Binding this site on NAD(P)H-dependent oxidoreductase subunit E means covering a chemically mixed surface. Greasy helical side chains and a pair of tyrosines lie alongside a threonine-rich loop and an acidic residue, so a binder has to bury the hydrophobic parts without stranding the polar ones.

Target: MSALKNINNEYILDILENQDHTTVTILSSLLSVQDGIGFLPKNAIKVVADFVNVTTNDVWGVASYYLNFRFDPPGKHTIEICWGPSCHVNGASKLQSSVLEKFKLKNQGDTSDGKFTLKFNTCLGACPQAPMISINHKLSGKMNSLKLLKMLDKLK

Starting minibinder: GEEFIRIARQNIENFEQEADRLLRLLENTEDKEFKEYIKDELKELIRQHLQNLHDLIKYSSNLSKEEKKIIQQYEYQIIQVIREFAKFQ

Predicted starting complex, target first:
């Protein structure tokens, strides 16, 4: 929340100037902004265009085609459910259905109250602990619907 | 390194060949349903190659001048295809 109040051109430019030194491109610049802010604010398109010395149309082209870019602030809590084969065999589909019903969502996305962003990932990298979830990038394994719903109720 | 450049060049060649094929199909077909199929294939091709570019950038460190140049060339090629595709949308 506080990051949204300070998204000015200078803040975005500071992120761009401190990005990885290997190669500066449109894609690397947009990724750096999203990593730093959590999404691509509207003014980022022009700041990146000026920084890389390309047109805003070129920047928008890259931004709009790459699936992992967000243009709205994410929810307060990010919930990731593993959808890989090991998790699927161990009941991830029931976990997914339970969370979709609780969040009143038809698929991954943001809840209307701004509290949650739900994502389905193919693998979280800990198959012996399946089914796996992540809450705010903190992994939890051997998950079931009751356990997950209790964890979600505790989040403010 | 030599492996990085080989992978990047292969990606660029694959993209260029498939994008050129799809753009020529889009230009030369009048069937609206087939045009929409080709447009969807182009969108997916662009998305896949942006992901390939991301992987090259993400997992590379201390790129040589030559490696940096080929990364910028790859992005430029993707941008050119995006520009050409816009003419059909």
């Amino acid at each position: 929340m506080s990051a949204l109040k300070n998204i000015n051109n200078e803040y975005i430019l500071d992120i761009l100037e401190n990005q990885d030194h290997t190669t500066v491109t449109i894609l690397s610049s947009l990724l750096s902004v999203q990593d730093g802010i959590g999404f691509l604010p509207k003014n980022a398109i022009k700041v990146v265009a000026d920084f890389v010395n390309v047109t805003t149309n070129d920047v928008w082209g890259v931004a709009s085609y790459y699936l992992n870019f967000r243009f709205d602030p994410p929810g307060k809590h990010t919930i990731e459910i593993c959808w890989g084969p090991s998790c699927h065999v161990n009941g991830a589909s029931k976990l997914q259905s339970s969370v979709l019903e609780k969040f009143k969502l038809k698929n991954q996305g943001d809840t209307s109250d701004g509290k949650f962003t739900l994502k389905f990932n193919t693998c979280l990298g800990a198959c012996p602990q399946a089914p796996m979830i992540s809450i705010n990038h903190k992994l939890s394994g051997k998950m079931n619907s009751l356990k997950l719903l209790k964890m979600l109720d505790k989040l403010k | 390194g030599e492996e990085f450049i080989r992978i990047a060049r292969q990606n660029i060649e694959n993209f260029e060949q498939e994008a050129d094929r799809l753009l020529r199909l889009l230009e030369n077909t009048e069937d609206k349903e087939f045009k929409e199929y080709i447009k969807d294939e182009l969108k997916e091709l662009i998305r896949q190659h942006l992901q390939n570019l991301h992987d090259l950038i993400k997992y590379s460190s201390n790129l040589s001048k030559e490696e940096k140049k080929i990364i910028q060339q790859y992005e430029y090629q993707i941008i050119q295809v995006i520009r050409e595709f816009a003419k059909f949308q």

All structures and outcomes here are computed, so every verdict on binding is a prediction rather than a measurement. The binder meets the target mainly with its second and third helices. Each round makes swaps in the incumbent, the best design so far.

## Round 1: K58R

Binder Lys58, on helix 2, has no steady target contact. With K58R the design ranks better and becomes the incumbent. Arg58 rests against target Leu31 and forms a salt bridge with target Asp35, while binder Glu75 gains a hydrogen bond to target Thr25. Arginine's longer reach and broad charged head probably engage an acid that lysine misses.

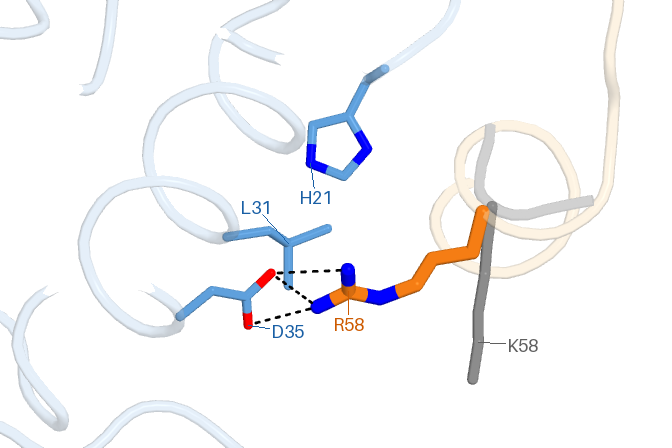
K58R near target His21, Leu31 and Asp35, with the old side chain gray, the new one orange and target residues blue. Throughout, dashed lines are the polar contacts of just the one model drawn; some don't hold up in repeat predictions, and the text doesn't count them.

## Round 2: I57G, E75R, I82L

Binder Ile57 touches target His21, Leu27 and Ser28, and binder Ile82 lies against target Gly61 and Tyr65. Binder Glu75 contacts target Thr25 and Ile26, hydrogen bonding to Thr25 and the backbone of Ile26 and Leu27. The variant ranks far worse, with no reliable pose. Reversing the charge at 75 is a plausible cause, but lost or reshaped packing at the other two positions could also contribute.

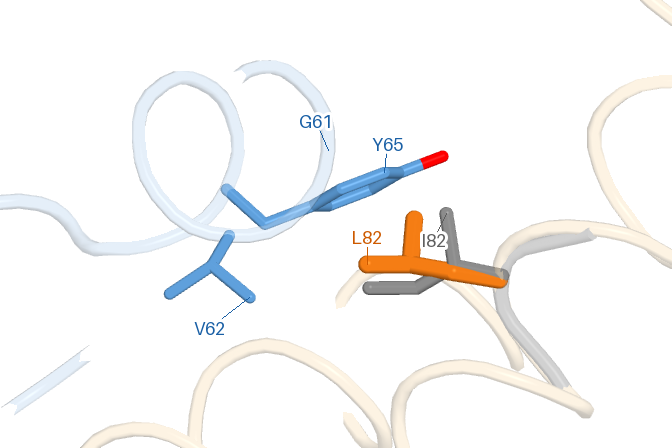
I82L overlaid on the incumbent's pose, with target Gly61, Val62 and Tyr65.

## Round 3: I79V

On helix 3, binder Ile79 sits against target Asp58 and Val62. Shortening it leaves the ranking about level, and the incumbent stays. Val79 keeps only the Asp58 contact, suggesting that reaching Val62 from here adds little.

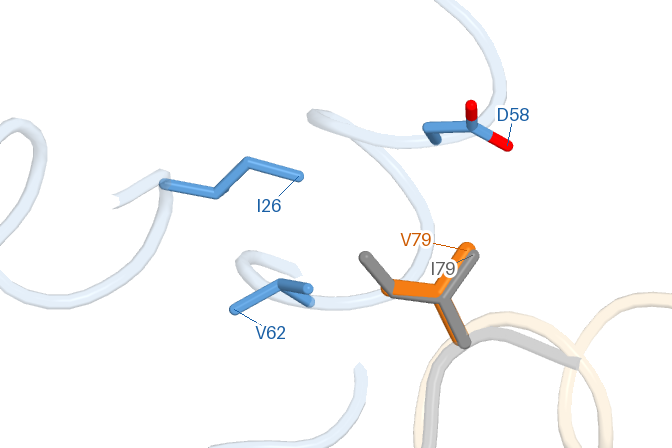
I79V beside target Ile26, Asp58 and Val62.

## Round 4: K43Y, R58E, E75P

Binder Lys43 leans on target Tyr65, binder Arg58 meets target Leu31 and Asp35, and binder Glu75 holds the target's Thr25 to Leu27 stretch. This combination ranks far worse and yields no trustworthy complex. Glu58 would put an acid near target Asp35, while Pro75 removes the side-chain hydrogen bonds and may distort helix 3. Neither effect can be separated from that of K43Y.

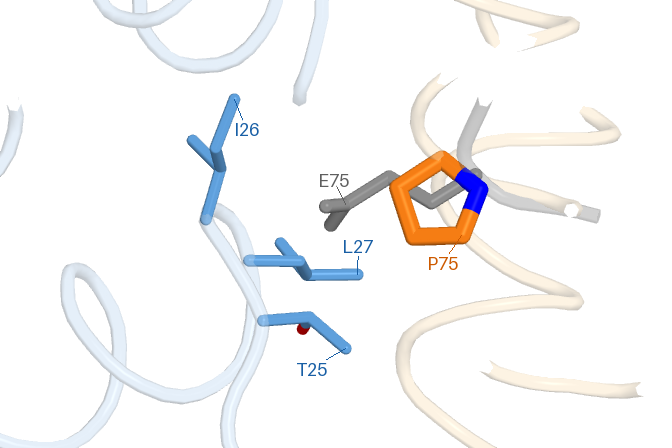
E75P placed on the incumbent's pose, with target Thr25, Ile26 and Leu27.

## Round 5: R47N, K68Q, Q72I

Binder Arg47 contacts target Leu67. Binder Lys68 hydrogen bonds to the backbone of target Thr22 and touches Thr23, while binder Gln72 only grazes target residues 23 to 25. The trio ranks better, and all three swaps join K58R in the incumbent.

Asn47 keeps the contact with target Leu67 and adds a hydrogen bond to its backbone. Gln68 gives up lysine's hydrogen bond but lies against target Thr22 and Thr23, and Ile72 settles onto Thr23. A short amide suits exposed backbone and isoleucine suits threonine's methyl group, so either may help, though no swap is isolated.

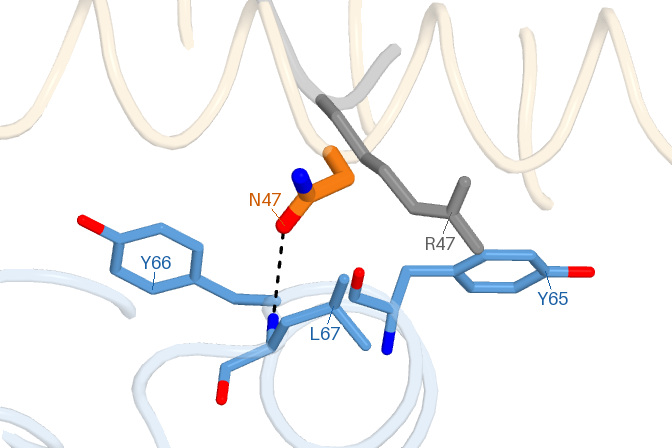
R47N alongside target Tyr65, Tyr66 and Leu67.

## Round 6: H54I

Binder His54 touches target Leu31 and Tyr66 and hydrogen bonds to the tyrosine. The ranking barely moves with isoleucine, so histidine stays. Ile54 loses that bond but contacts target Leu27, Leu31 and Tyr66, perhaps an even trade. Binder Leu63 gains a backbone hydrogen bond to target Thr22. The salt bridge from binder Arg58 to target Asp35, missing in the incumbent's model, also returns.

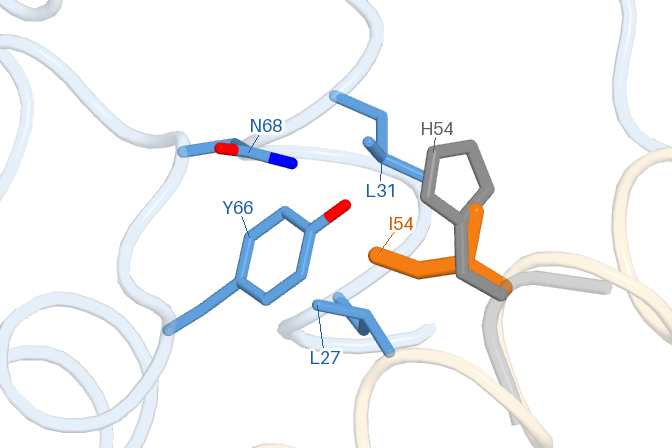
H54I among target Leu27, Leu31, Tyr66 and Asn68.

## Round 7: L50G, E75M, I82Y

Binder Leu50 spans target Tyr65 and Tyr66, binder Glu75 bonds to target residues 25 to 27, and binder Ile82 covers target Gly61 and Tyr65. Together the swaps rank far worse, and no dependable pose emerges. Each is suspect: glycine strips cover from the tyrosines, methionine cannot match a carboxylate's hydrogen bonds, and tyrosine may crowd position 82.

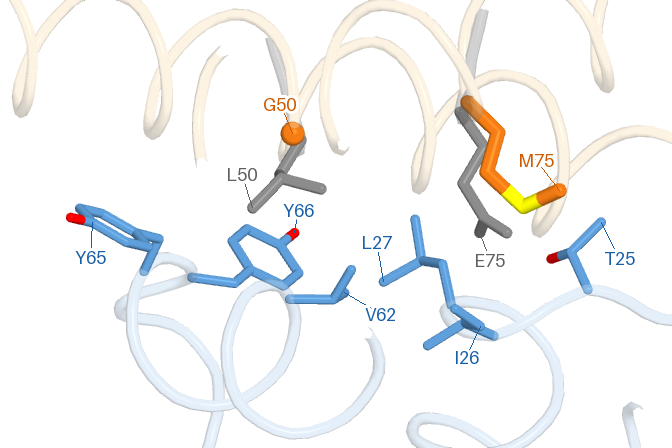
E75M and L50G overlaid on the incumbent's pose, with target Thr25, Ile26, Leu27, Val62, Tyr65 and Tyr66.

## Round 8: Q89M

The binder's terminal Gln89 hydrogen bonds to target Tyr65. Methionine ranks about the same and is not kept. It makes no lasting contact, so this bond looks dispensable, as might be expected at a mobile chain end.

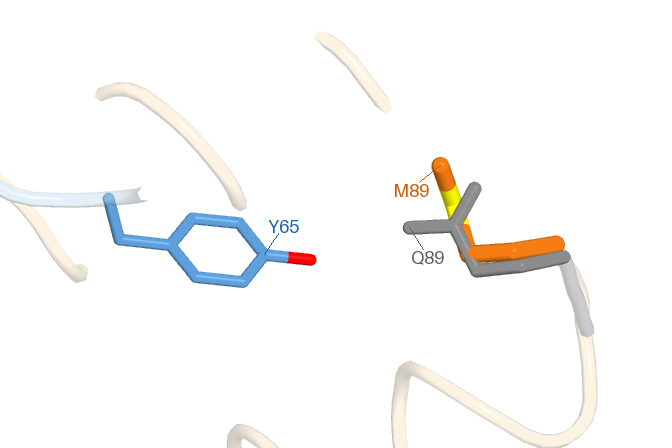
Q89M near target Tyr65.

## Round 9: I82D

Binder Ile82 fills the space over target Gly61 beside Tyr65. This single swap ranks far worse, leaving no credible pose. A glycine exposes a shallow patch of helix that a hydrophobic side chain can cover. Aspartate probably both loses that packing and brings a charge where it is poorly solvated.

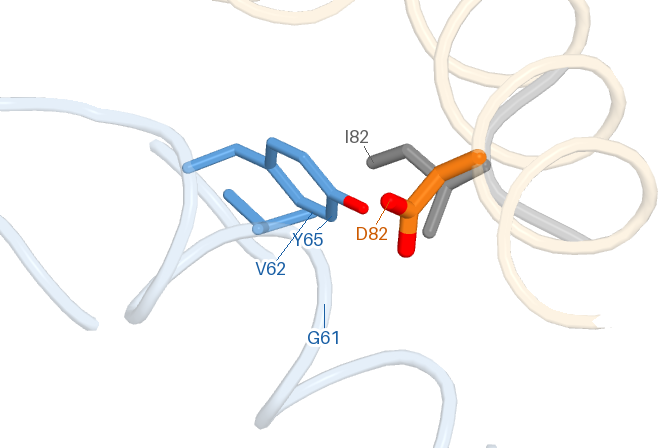
I82D set onto the incumbent's pose, with target Gly61, Val62 and Tyr65.

## Round 10: H54E

Binder His54 again starts against target Leu31 and Tyr66, hydrogen bonded to the latter. Glutamate makes no real difference to the ranking and is left out. It preserves all those contacts, the salt bridge from binder Arg58 to target Asp35 appears, and the backbones of binder Asn62 and Leu63 bond to target Thr22. Position 54 seems to accept quite varied chemistry.

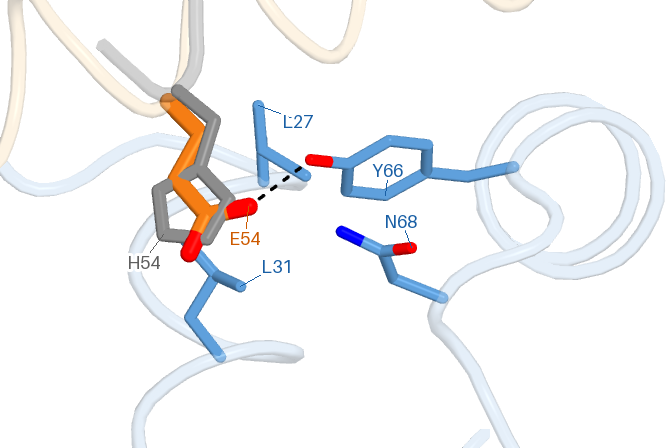
H54E with target Leu27, Leu31, Tyr66 and Asn68.

## Round 11: I79V

Binder Ile79 still touches target Asp58 and Val62 in the updated incumbent. Valine again ranks about level and is not adopted. As in round 3, only the Asp58 contact survives, so the extra carbon appears optional.

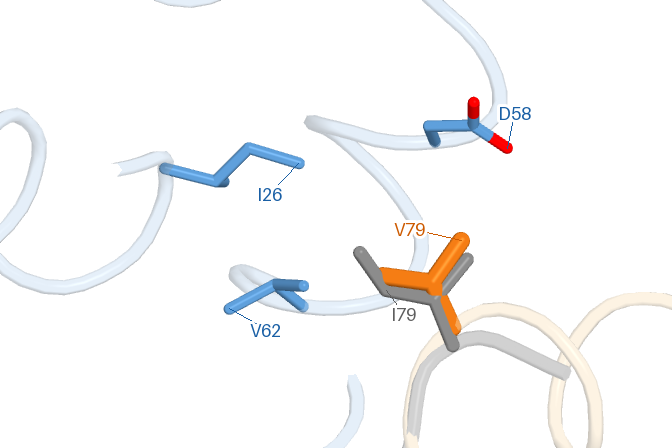
I79V next to target Ile26, Asp58 and Val62.

## Round 12: E16V, K43M, H54E

Binder Glu16, on helix 1, has no steady target contact. Binder Lys43 rests on target Tyr65, and binder His54 meets target Leu31 and Tyr66. The ranking is essentially unchanged, as is the incumbent.

Val16 makes no steady contact either, and Met43 keeps target Tyr65, suggesting that lysine's carbon chain does the work there. Glu54 retains the Leu31 contact and the hydrogen bond to Tyr66. Nearby, binder Asn47 gains contacts with both target tyrosines, binder Leu50 loses Tyr65, and binder Gln51 trades Tyr66 for a hydrogen bond to target Asn68. These shifts may simply cancel.

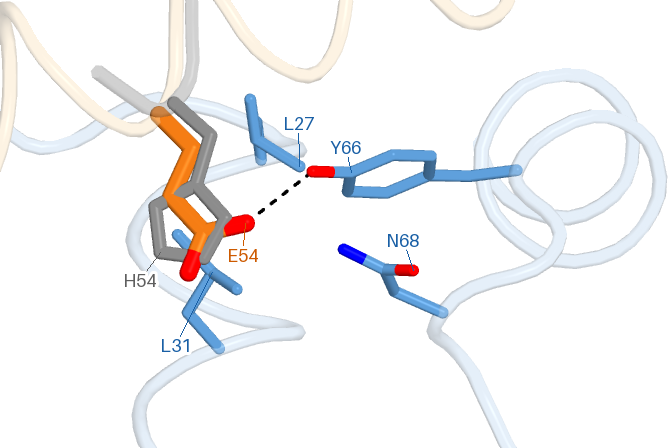
H54E amid target Leu27, Leu31, Tyr66 and Asn68.

## Round 13: E33D, S61K, I79V

Binder Glu33 lacks a steady contact, binder Ser61 bonds through its backbone to target Thr22, and binder Ile79 meets target Asp58 and Val62. The variant ranks about even with the incumbent, which remains. Asp33 stays out of the interface, Lys61 only brushes target Thr22, and Val79 again loses Val62. Neither lost contact seems essential.

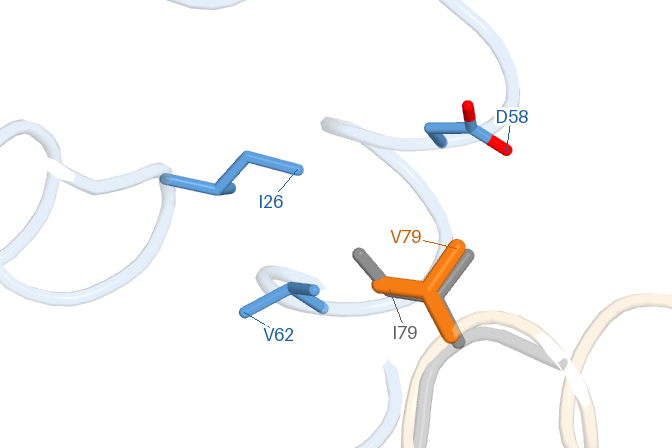
I79V facing target Ile26, Asp58 and Val62.

## Round 14: I57V, L63Q, F85M

Binder Ile57 contacts target His21 and Leu27, binder Leu63 contacts target Thr22, and binder Phe85 contacts target Tyr65. No clear change in rank follows, and none is kept. Val57 reaches only His21, Gln63 keeps Thr22 and adds a hydrogen bond to target Thr23, and Met85 stays on Tyr65. Binder Gln89 loses its bond to that tyrosine. Small gains and losses plausibly balance.

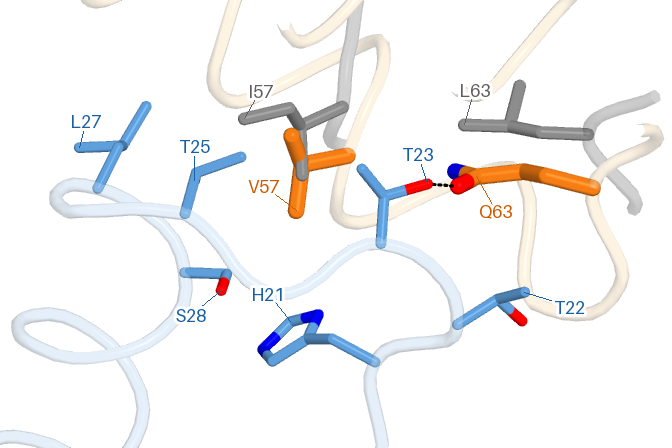
I57V and L63Q near target His21, Thr22, Thr23, Thr25, Leu27 and Ser28.

## Round 15: N47Y, L53Y, E75Y

Binder Asn47 bonds to the backbone of target Leu67, binder Leu53 touches target Leu27, and binder Glu75 engages target residues 25 to 27. Three tyrosines rank far worse, with no convincing placement of the binder. The rings may crowd the interface while removing polar contacts, but the blame cannot be divided.

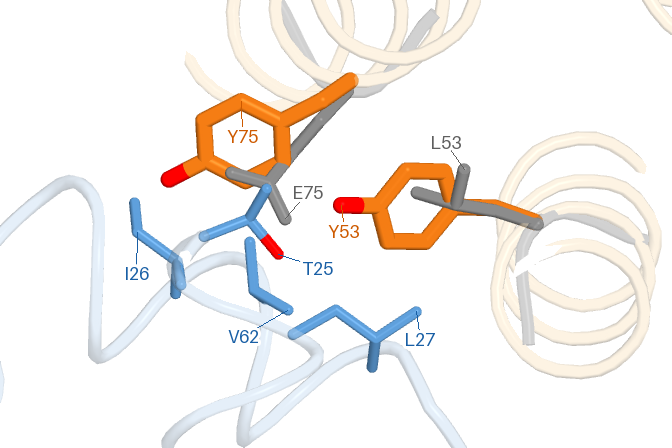
E75Y and L53Y superposed on the incumbent's pose, with target Thr25, Ile26, Leu27 and Val62.

## Round 16: F85L

Binder Phe85 lies against target Tyr65. Leucine ranks much the same, so phenylalanine remains. Leu85 keeps the contact, although binder Gln89 again loses its hydrogen bond. Taken with Met85, this suggests that hydrophobic bulk is enough here without an aromatic ring.

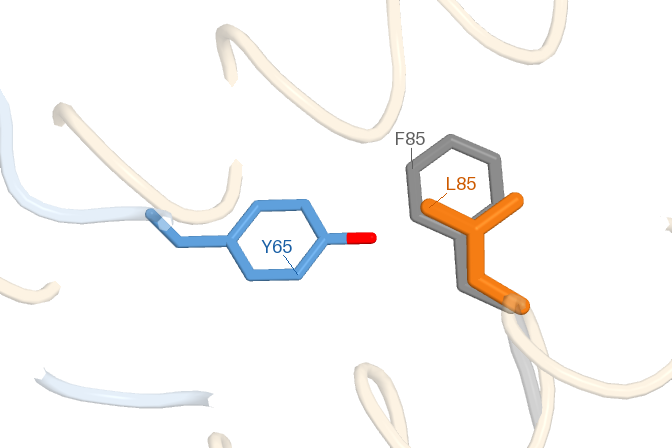
F85L beside target Tyr65.

## Round 17: I46P, Q51F, E75D

Binder Ile46 touches target Tyr65, binder Gln51 touches target Tyr66, and binder Glu75 hydrogen bonds to target Thr25 and the backbone of Ile26 and Leu27. The design ranks worse and is dropped.

Pro46 still meets Tyr65, Phe51 moves to target Thr122, and Asp75 touches Thr25 with none of the hydrogen bonds. Neighbors shift too: binder Lys43 loses target Tyr65, binder Ile79 trades target Val62 for Ile26, and binder Asn47 and Leu50 pick up target Tyr66 and Val62, respectively. Aspartate may be too short despite its matching charge, though proline in helix 2 or Phe51 could share responsibility.

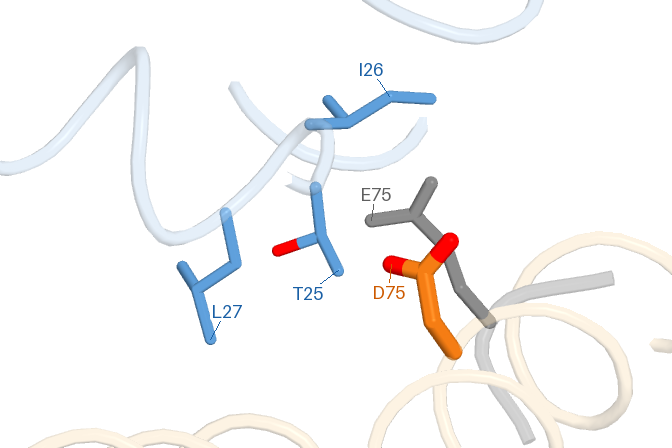
E75D with target Thr25, Ile26 and Leu27.

## What the target asks of a binder

The best design overall comes from round 5 and carries R47N, K58R, K68Q and Q72I. It ranks better than the start, with a confidently predicted interface.

Final sequence: GEEFIRIARQNIENFEQEADRLLRLLENTEDKEFKEYIKDELKELINQHLQNLHDLIRYSSNLSKEEQKIIIQYEYQIIQVIREFAKFQ

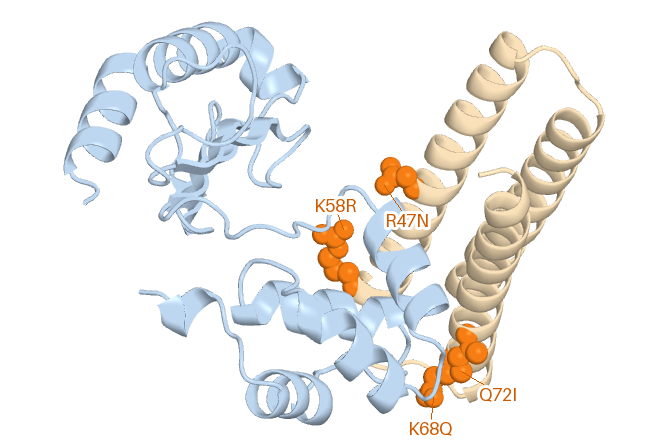
The final complex, with the target pale blue, the binder pale orange and side chains changed from the start as orange spheres.

The predictions favor hydrophobic cover around target Tyr65 and Tyr66 from binder Ile46, Leu50, Ile82 and Phe85, with binder Leu53 and Ile57 on target Leu27. Position 82 has the most direct evidence: keep isoleucine and avoid an acid.

They also favor glutamate at binder position 75, reaching target Thr25 and the backbone just beyond. Every variant replacing it ranks worse, although each carries other swaps too. Binder Arg83 supplies a salt bridge to target Asp58, but is never tested.

Arginine at binder position 58 helps on its own, though its bridge to target Asp35 comes and goes and is absent from the final model. Asn47 by the target's Leu67 backbone, with Gln68 and Ile72 on its threonine loop, is favored as a set.

There is latitude at binder positions 54 (histidine, isoleucine or glutamate), 79 (isoleucine or valine), 85 (a sizable hydrophobe) and 89. Glycine, proline and new bulky rings on the contact helices appear only in combinations that rank worse, so the predictions favor avoiding them.